Tuning a minibinder against a Streptosporangiales repressor

The target was a transcriptional repressor from Streptosporangiales, or possibly one domain of it.

Target sequence: MIGRVASLVTRRIVEGCGSGHLGLEFAARAGRDEHTRQVLTPMRRDQREGAARSIAEVAERTGVRPAVDLHQAALILHCLTNGLVNEHIANPEAVDAEAVERALTAVLTCLLPPPPSDDPPRS

Starting binder sequence: MKKLTKKEAEKLAEDLAEWFLQQMYVFLMIRAVFLGVDEKDADKKGEEYKKEFEKKLLKKFRKAAKQ

Computed backbone of the complex, before any changes:
């Protein structure tokens, strides 16, 4: 499950559907323009709440136990995906699809650990 | 403080809506994969949310421009 999520998100990032420069542009605009800041502030709150709800629904329906608070998990993933988009755009040869997918897999595995197995304990 | 033209408001709403979907995509795929939702249906739902959000943003920008 984690591997599939990482693969799907990586494909969106490297195929150019993700635009990390938009995040930087909007942050800069919000710093200079009160009107833009007033629009962005409630939007970012709604995003964080929606992200937390998505994780909560997964936890409730599957029994996956997020390793941290839901809003913390949402923040971590939000920041990670933005950072990966920015790094890929700036340096696509060093931060390629494989590097992006490894980073997503590592963080997702930490945040959404697999449930304990019914199989025998470690040997 | 220069007010946005109609064309500038439309571009801004489009860009913000795309950025909104970009930010939410990982959570849409977490939900789809873990709950067994078809990925194509999840993508389609994401695009629908983006369009609805773009409409709301454009209304806000037009309303502010009238004040």
């Amino acid at each position: 499950m984690i591997g599939r999520v990482a693969s799907l998100v990586t494909r969106r990032i490297v195929e150019g559907c993700g635009s990390g420069h938009l995040g930087l542009e909007f942050a800069a605009r919000a710093g200079r323009d009160e009107h833009t800041r007033q629009v962005l502030t409630p939007m970012r709150r709604d995003q964080r709440e929606g992200a937390a709800r998505s994780i909560a629904e997964v936890a409730e329906r599957t029994g996956v136990r997020p390793a941290v608070d839901l809003h913390q998990a949402a923040l971590i993933l939000h920041c990670l995906t933005n950072g990966l988009v920015n790094e890929h755009i700036a340096n696509p040869e060093a931060v390629d699809a494989e590097a992006v997918e490894r980073a997503l897999t590592a963080v997702l595995t930490c945040l959404l650990p697999p449930p304990p197995s019914d199989d025998p304990p470690r040997s | 403080m220069k007010k946005l033209t109609k064309k500038e408001a439309e571009k801004l709403a489009e860009d913000l809506a795309e950025w909104f979907l970009q930010q939410m995509y990982v959570f849409l795929m977490i939900r789809a994969v873990f709950l067994g939702v078809d990925e194509k249906d999840a993508d389609k739902k994401g695009e629908e949310y983006k369009k609805e959000f773009e409409k709301k943003l454009l209304k806000k920008f037009r309303k502010a421009a009238k004040q």

All structures and outcomes here were computed rather than measured, and real binding may differ.

Trial 1 introduced Q22H+E39L into the starting binder and was predicted to leave binding about the same. Binder His22 rested against target Val85, which glutamine had only grazed. Binder Leu39 kept glutamate's contact with target Leu8 but could not form its salt bridge to Arg4. The starting design remained the parent, the best so far and the base for further mutations.

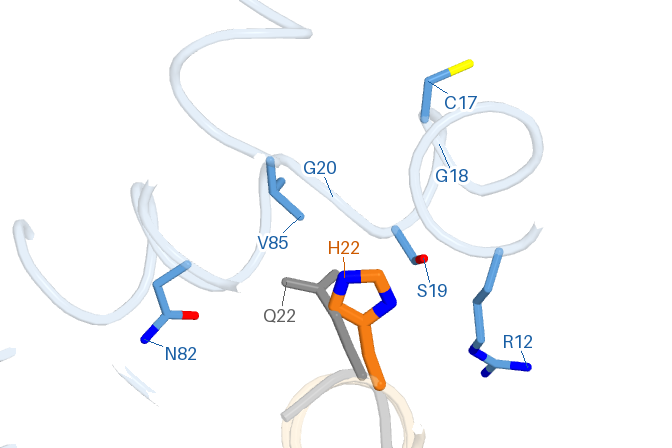
Q22H near target Ser19, Gly20 and Val85, with the old side chain in gray, the new one in orange and target residues in blue. Only one of the repeated predictions is pictured each time, with dashes for its possible hydrogen bonds; a bond that most other predictions lack is treated as absent in the text.

In trial 2, M29Y+R31K+K60R was expected neither to help nor to hurt. Binder Tyr29 extended methionine's contact with target Leu8 to Val9 and Arg12, hydrogen bonding to the latter. Binder Lys31 preserved the salt bridge to target Glu57, and binder Arg60 reached target Val39. Target Arg12, however, exchanged its salt bridge with binder Glu18 for one with Asp43 and lost contact with Leu21, so some of the gain may have been mere rearrangement. The parent stayed.

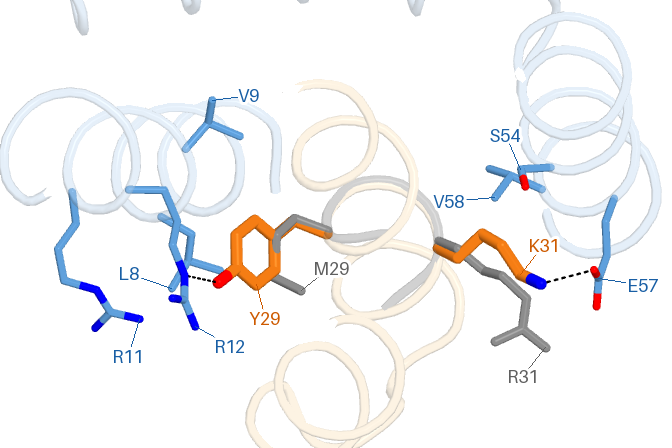
M29Y and R31K with target Leu8, Val9, Arg12, Ser54 and Glu57.

Trial 3, Q23S+F61W, also made little predicted difference and was set aside. Binder Ser23 retained glutamine's hydrogen bond to target Asn82 but no longer lay against His78. The larger ring of binder Trp61 added target His35 to an existing contact with Val39.

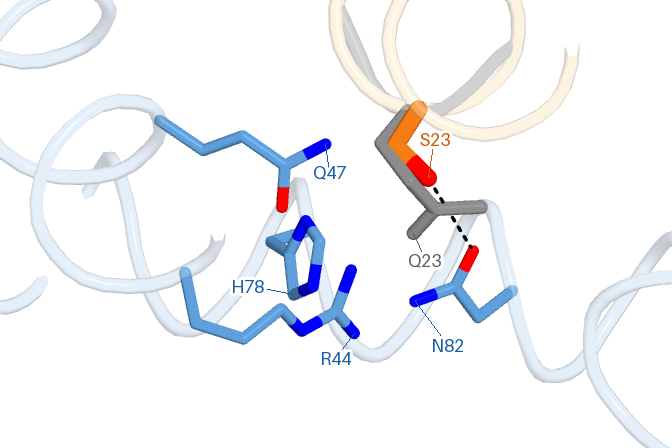
Q23S among target Arg44, Gln47, His78 and Asn82.

I30F+E39R+F61H, in trial 4, was predicted to weaken binding and was discarded. Binder Phe30 reached target Ile55 and Val58 but lost isoleucine's contact with Leu108, and binder His61 made no lasting contact where phenylalanine had met target Val39. Charge reversal at binder position 39 removed the salt bridge to target Arg4 and placed a positive group near Arg11. Losing that bridge had been tolerated in trial 1, so repulsion or the altered packing seemed likelier causes.

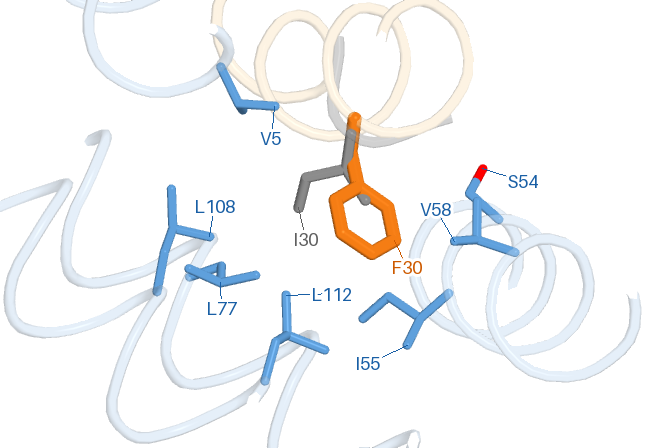
I30F among target Val5, Ile55, Val58, Leu108 and Leu112.

Trial 5 combined M29Y+L57A+K60R, which was predicted to improve binding and became the parent. Binder Tyr29 again lay across target Leu8, Val9 and Arg12, its ring suiting the nonpolar surface while it hydrogen bonded to the arginine. Binder Ala57 met target Met43, whereas leucine had only brushed Val39. Binder Arg60, replacing a lysine with no stable contact, now covered target Val39, Pro42 and Met43. Since M29Y and K60R had brought no gain alongside R31K in trial 2, the small alanine may have let the binder's second helix settle closer.

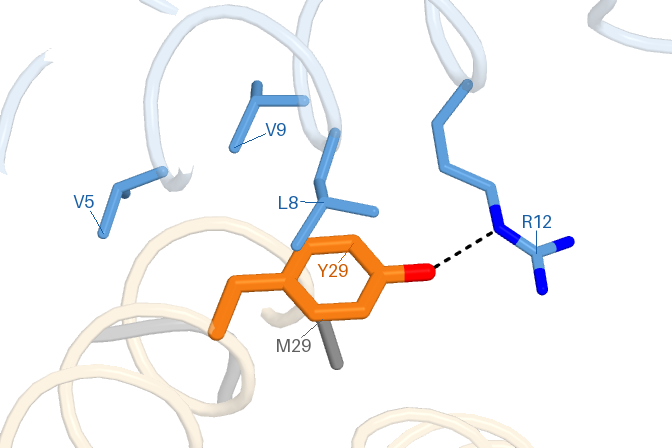
M29Y beside target Val5, Leu8, Val9 and Arg12.

In trial 6, L16F+K56M was expected to hurt. Binder Phe16 touched the same target residues as leucine had, Phe26, Leu40 and Met43, and binder Met56 firmed up a marginal contact with Met43. Farther away, binder Ile30 and Arg31 lost target Val58. The local contacts did not explain the decline, and the pair was dropped.

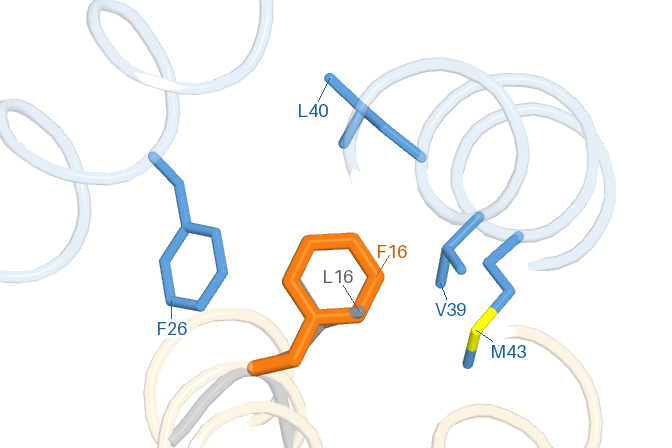
L16F beside target Phe26, Val39, Leu40 and Met43.

Trial 7 tested D15S+Y29R+R31T and was predicted to impair binding. Binder Ser15 kept target Phe26 but lost Leu22. Binder Arg29 still reached target Leu8 and Val9, but gave up tyrosine's packing and hydrogen bond with Arg12, an unfavorable partner for another positive charge. Binder Thr31, short and neutral, lost the salt bridge to target Glu57 and scarcely reached the surface. Any of these losses could have contributed, and none of the mutations was kept.

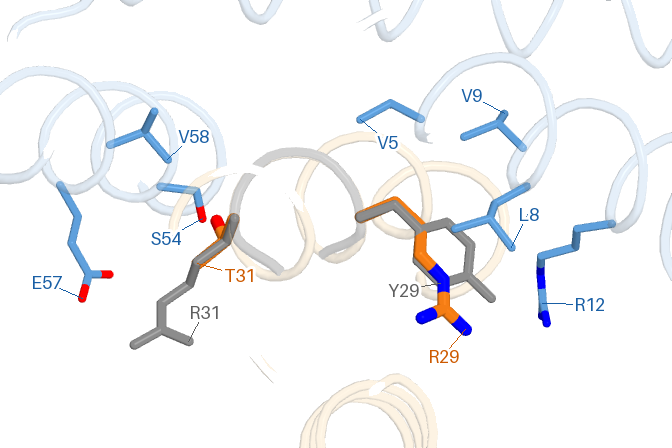
Y29R and R31T with target Leu8, Val9, Arg12, Glu57 and Val58.

L16Y+Q23S+L35R, in trial 8, was predicted to weaken binding and left the parent in place. Binder Tyr16 only reproduced leucine's contacts. Binder Ser23 hydrogen bonded to target Asn82, where this parent's glutamine had engaged Arg44, and binder Phe20 lost several contacts. Binder Arg35 gained a salt bridge to target Glu57, but surrendered leucine's packing against Val58 and Arg61 and brought its charge close to that arginine. As Q23S had been tolerated in trial 3, this exchange was a plausible, though unisolated, cause.

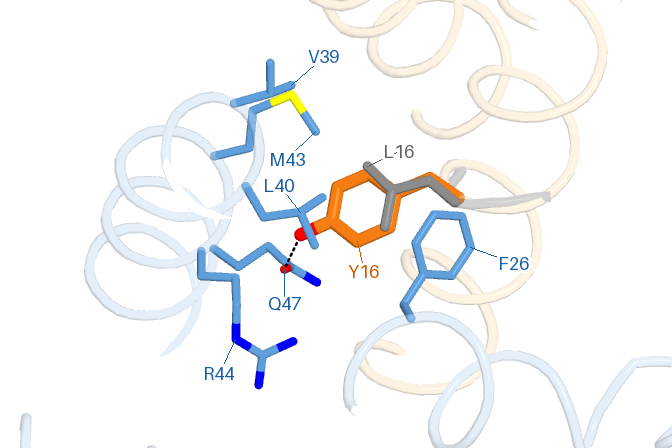
L16Y near target Phe26, Leu40, Met43, Arg44 and Gln47.

Trial 9, W19T+F20T+Q23L, was expected to hurt and was not carried forward. Binder Thr19 lost tryptophan's packing against target Phe26 and its hydrogen bond to Asn82. Binder Thr20 held on to target Gln47 but lost phenylalanine's contacts with Met43 and Arg44. Binder Leu23 fitted against target His78, Thr81 and Asn82, yet could not replace glutamine's hydrogen bond to Arg44. Removing two rings and a polar side chain together probably left this region poorly filled and its polar groups short of partners.

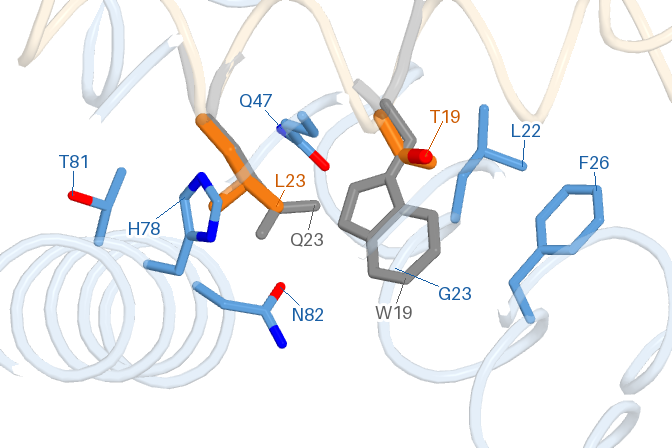
W19T and Q23L with target Leu22, Gly23, Phe26, His78 and Asn82.

With F27Y+R31N in trial 10, predicted binding was essentially unchanged, and so was the parent. Binder Tyr27 kept phenylalanine's contacts with target Ala51, Ile55, Ala74 and Leu77 and added hydrogen bonds to the target backbone. Binder Asn31 replaced the salt bridge to target Glu57 with hydrogen bonds to Ser54 and Glu57. Polar groups must shed water to form such bonds, which may explain the lack of net gain.

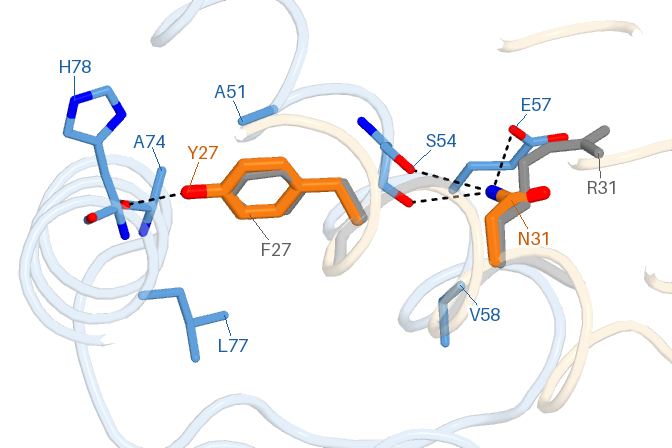
F27Y and R31N with target Ala51, Ser54, Glu57, Ala74, Leu77 and His78.

Trial 11 introduced F20A+Q23E and was predicted to strengthen binding. Where glutamine had hydrogen bonded to target Arg44, binder Glu23 formed a salt bridge, added hydrogen bonds to Gln47 and Asn82, and lay against His78. A carboxylate suits such a cluster of hydrogen bond donors and positive charge. Binder Ala20 lost the ring's packing but retained the backbone hydrogen bond to target Gln47, and may have made room for the new network. Both mutations entered the parent.

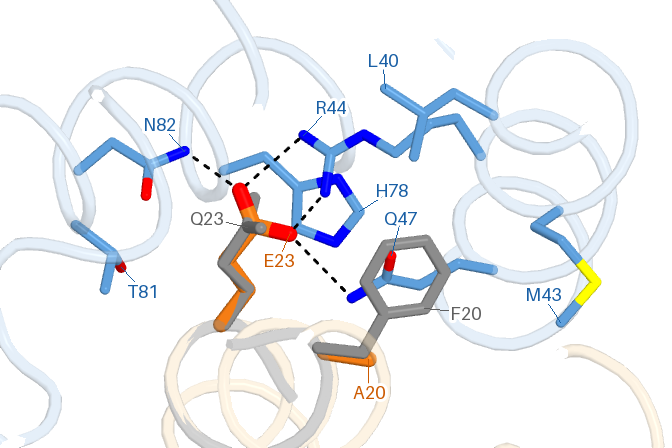
F20A and Q23E with target Met43, Arg44, Gln47, His78 and Asn82.

In trial 12, L16Y+Q22L+A64V was expected to help, and it became the parent. Binder Tyr16 kept leucine's contacts with target Phe26 and Leu40, added Met43 and Arg44, and hydrogen bonded to Gln47. It had reached neither Arg44 nor Gln47 in trial 8, when binder Phe20 was present, suggesting that F20A had freed the space. Binder Leu22 gave target Val85 a nonpolar partner in place of a glancing glutamine. Binder Val64 lost alanine's backbone hydrogen bond to target His35 but packed against both His35 and Val39. The share owed to each mutation was unresolved.

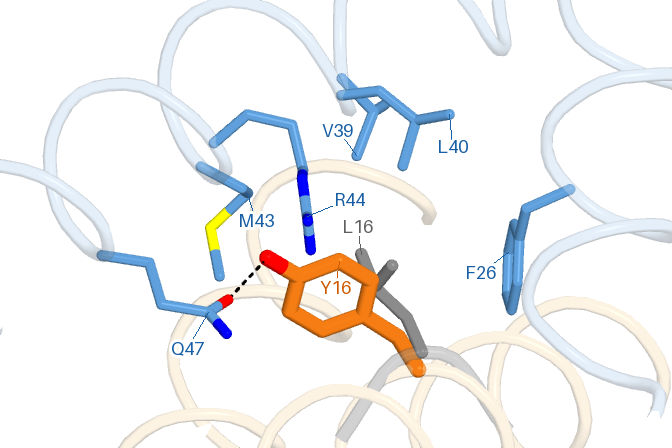
L16Y among target Phe26, Leu40, Met43, Arg44 and Gln47.

Trial 13, F34M+D43E, had no clear predicted effect and was set aside. Binder Met34 kept target Val58 and Val64 but lost phenylalanine's contacts with Met1, Ile2 and Val5, suggesting that those were dispensable. Binder Glu43 preserved aspartate's salt bridge to target Arg12.

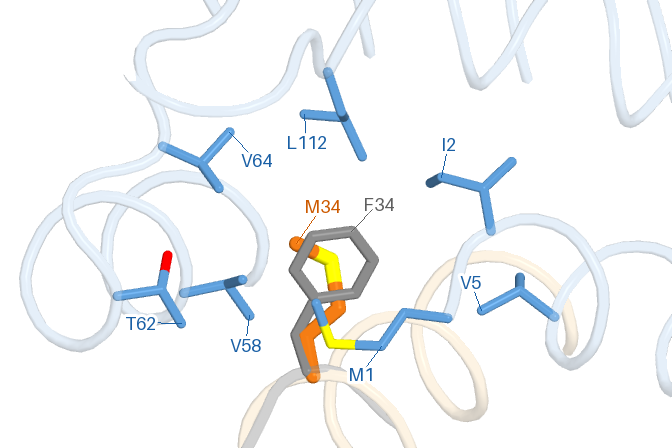
F34M near target Met1, Ile2, Val5, Val58 and Val64.

R31K+F34M+F61W, in trial 14, was likewise predicted to leave binding level with the parent, which stayed. Binder Lys31 maintained the salt bridge to target Glu57 without arginine's close approach to Arg61. Binder Met34 again covered less than phenylalanine, while binder Trp61 added target Phe26 to Val39. Binder Leu12 lost that same Phe26, so one contact may simply have replaced another.

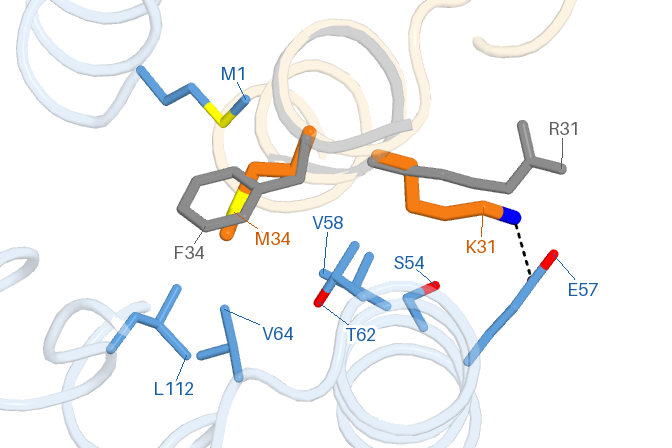
R31K and F34M with target Met1, Ser54, Glu57, Val58 and Val64.

Trial 15 paired I30L+R31K, was expected to make little difference, and was not retained. Binder Leu30 kept only target Leu112 of isoleucine's partners, losing Val58 and Leu108. Binder Lys31 again paired with target Glu57 and lay against Ser54 and Val58. Both substitutions preserved the chemical character of their positions, which apparently sufficed.

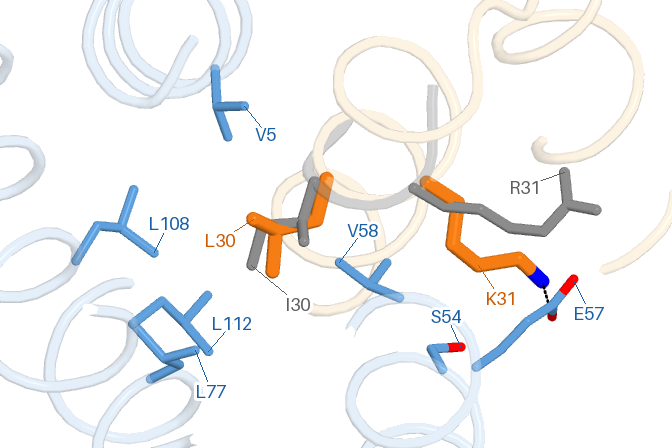
I30L and R31K with target Ser54, Glu57, Val58, Leu108 and Leu112.

In trial 16, Y16P+R60Y was predicted to impair binding severely and was discarded. Binder Pro16 kept only target Phe26, losing tyrosine's contacts with Leu40, Met43, Arg44 and Gln47. Proline also lacks the backbone hydrogen that stabilizes a helix, so it may have distorted the binder's first helix; nearby, binder Glu23 lost its hydrogen bond to target Gln47. Binder Tyr60 kept target Val39 but lost arginine's contacts with Pro42 and Met43, so both mutations stripped the same patch.

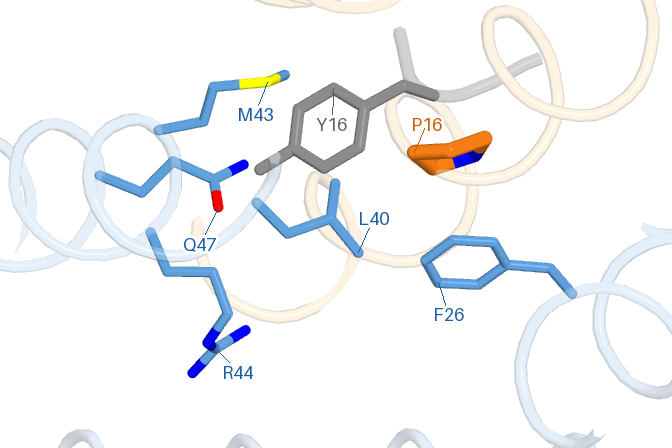
Y16P near target Phe26, Leu40, Met43, Arg44 and Gln47.

The best design overall came from trial 12. It carried L16Y+F20A+Q22L+Q23E+M29Y+L57A+K60R+A64V and was predicted to bind far better than the starting design, with a confidently modelled interface.

Final binder sequence: MKKLTKKEAEKLAEDYAEWALLEMYVFLYIRAVFLGVDEKDADKKGEEYKKEFEKKALKRFRKVAKQ

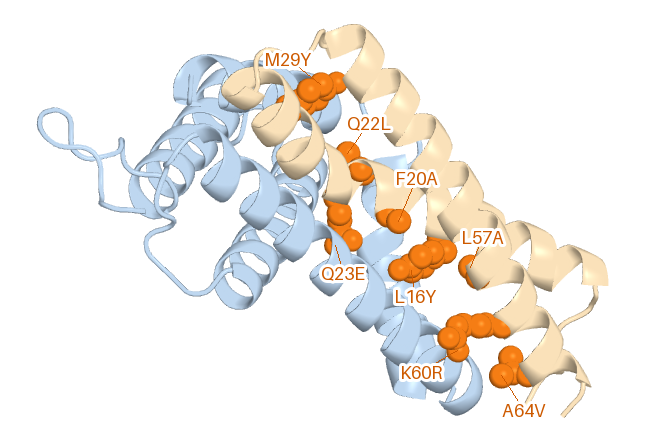
The final complex, with the target in pale blue, the binder in pale orange and side chains that differ from the start as orange spheres.

The predictions favored a binder whose first helix carried most of the interface. Near target Phe26, Arg44, Gln47 and Asn82, they favored large rings that could also hydrogen bond at binder positions 16 and 19, an acid at 23, and a small residue at 20 that apparently left room for them. Tyrosine at binder position 29 suited target Leu8, Val9 and Arg12. Binder positions 22, 30, 34 and 35 were well served by nonpolar side chains and position 27 by an aromatic ring, while position 31 accepted arginine, lysine or asparagine to engage target Glu57. On the binder's second helix, Ala57, Arg60 and Val64 were favored opposite the target stretch from His35 to Met43.

The predictions disfavored designs with proline in the first helix, with threonines replacing the rings at binder positions 19 and 20, or with new arginines at 29, 35 or 39, close to the target's own. Because every trial combined mutations, these preferences applied more securely to the combinations than to any single residue.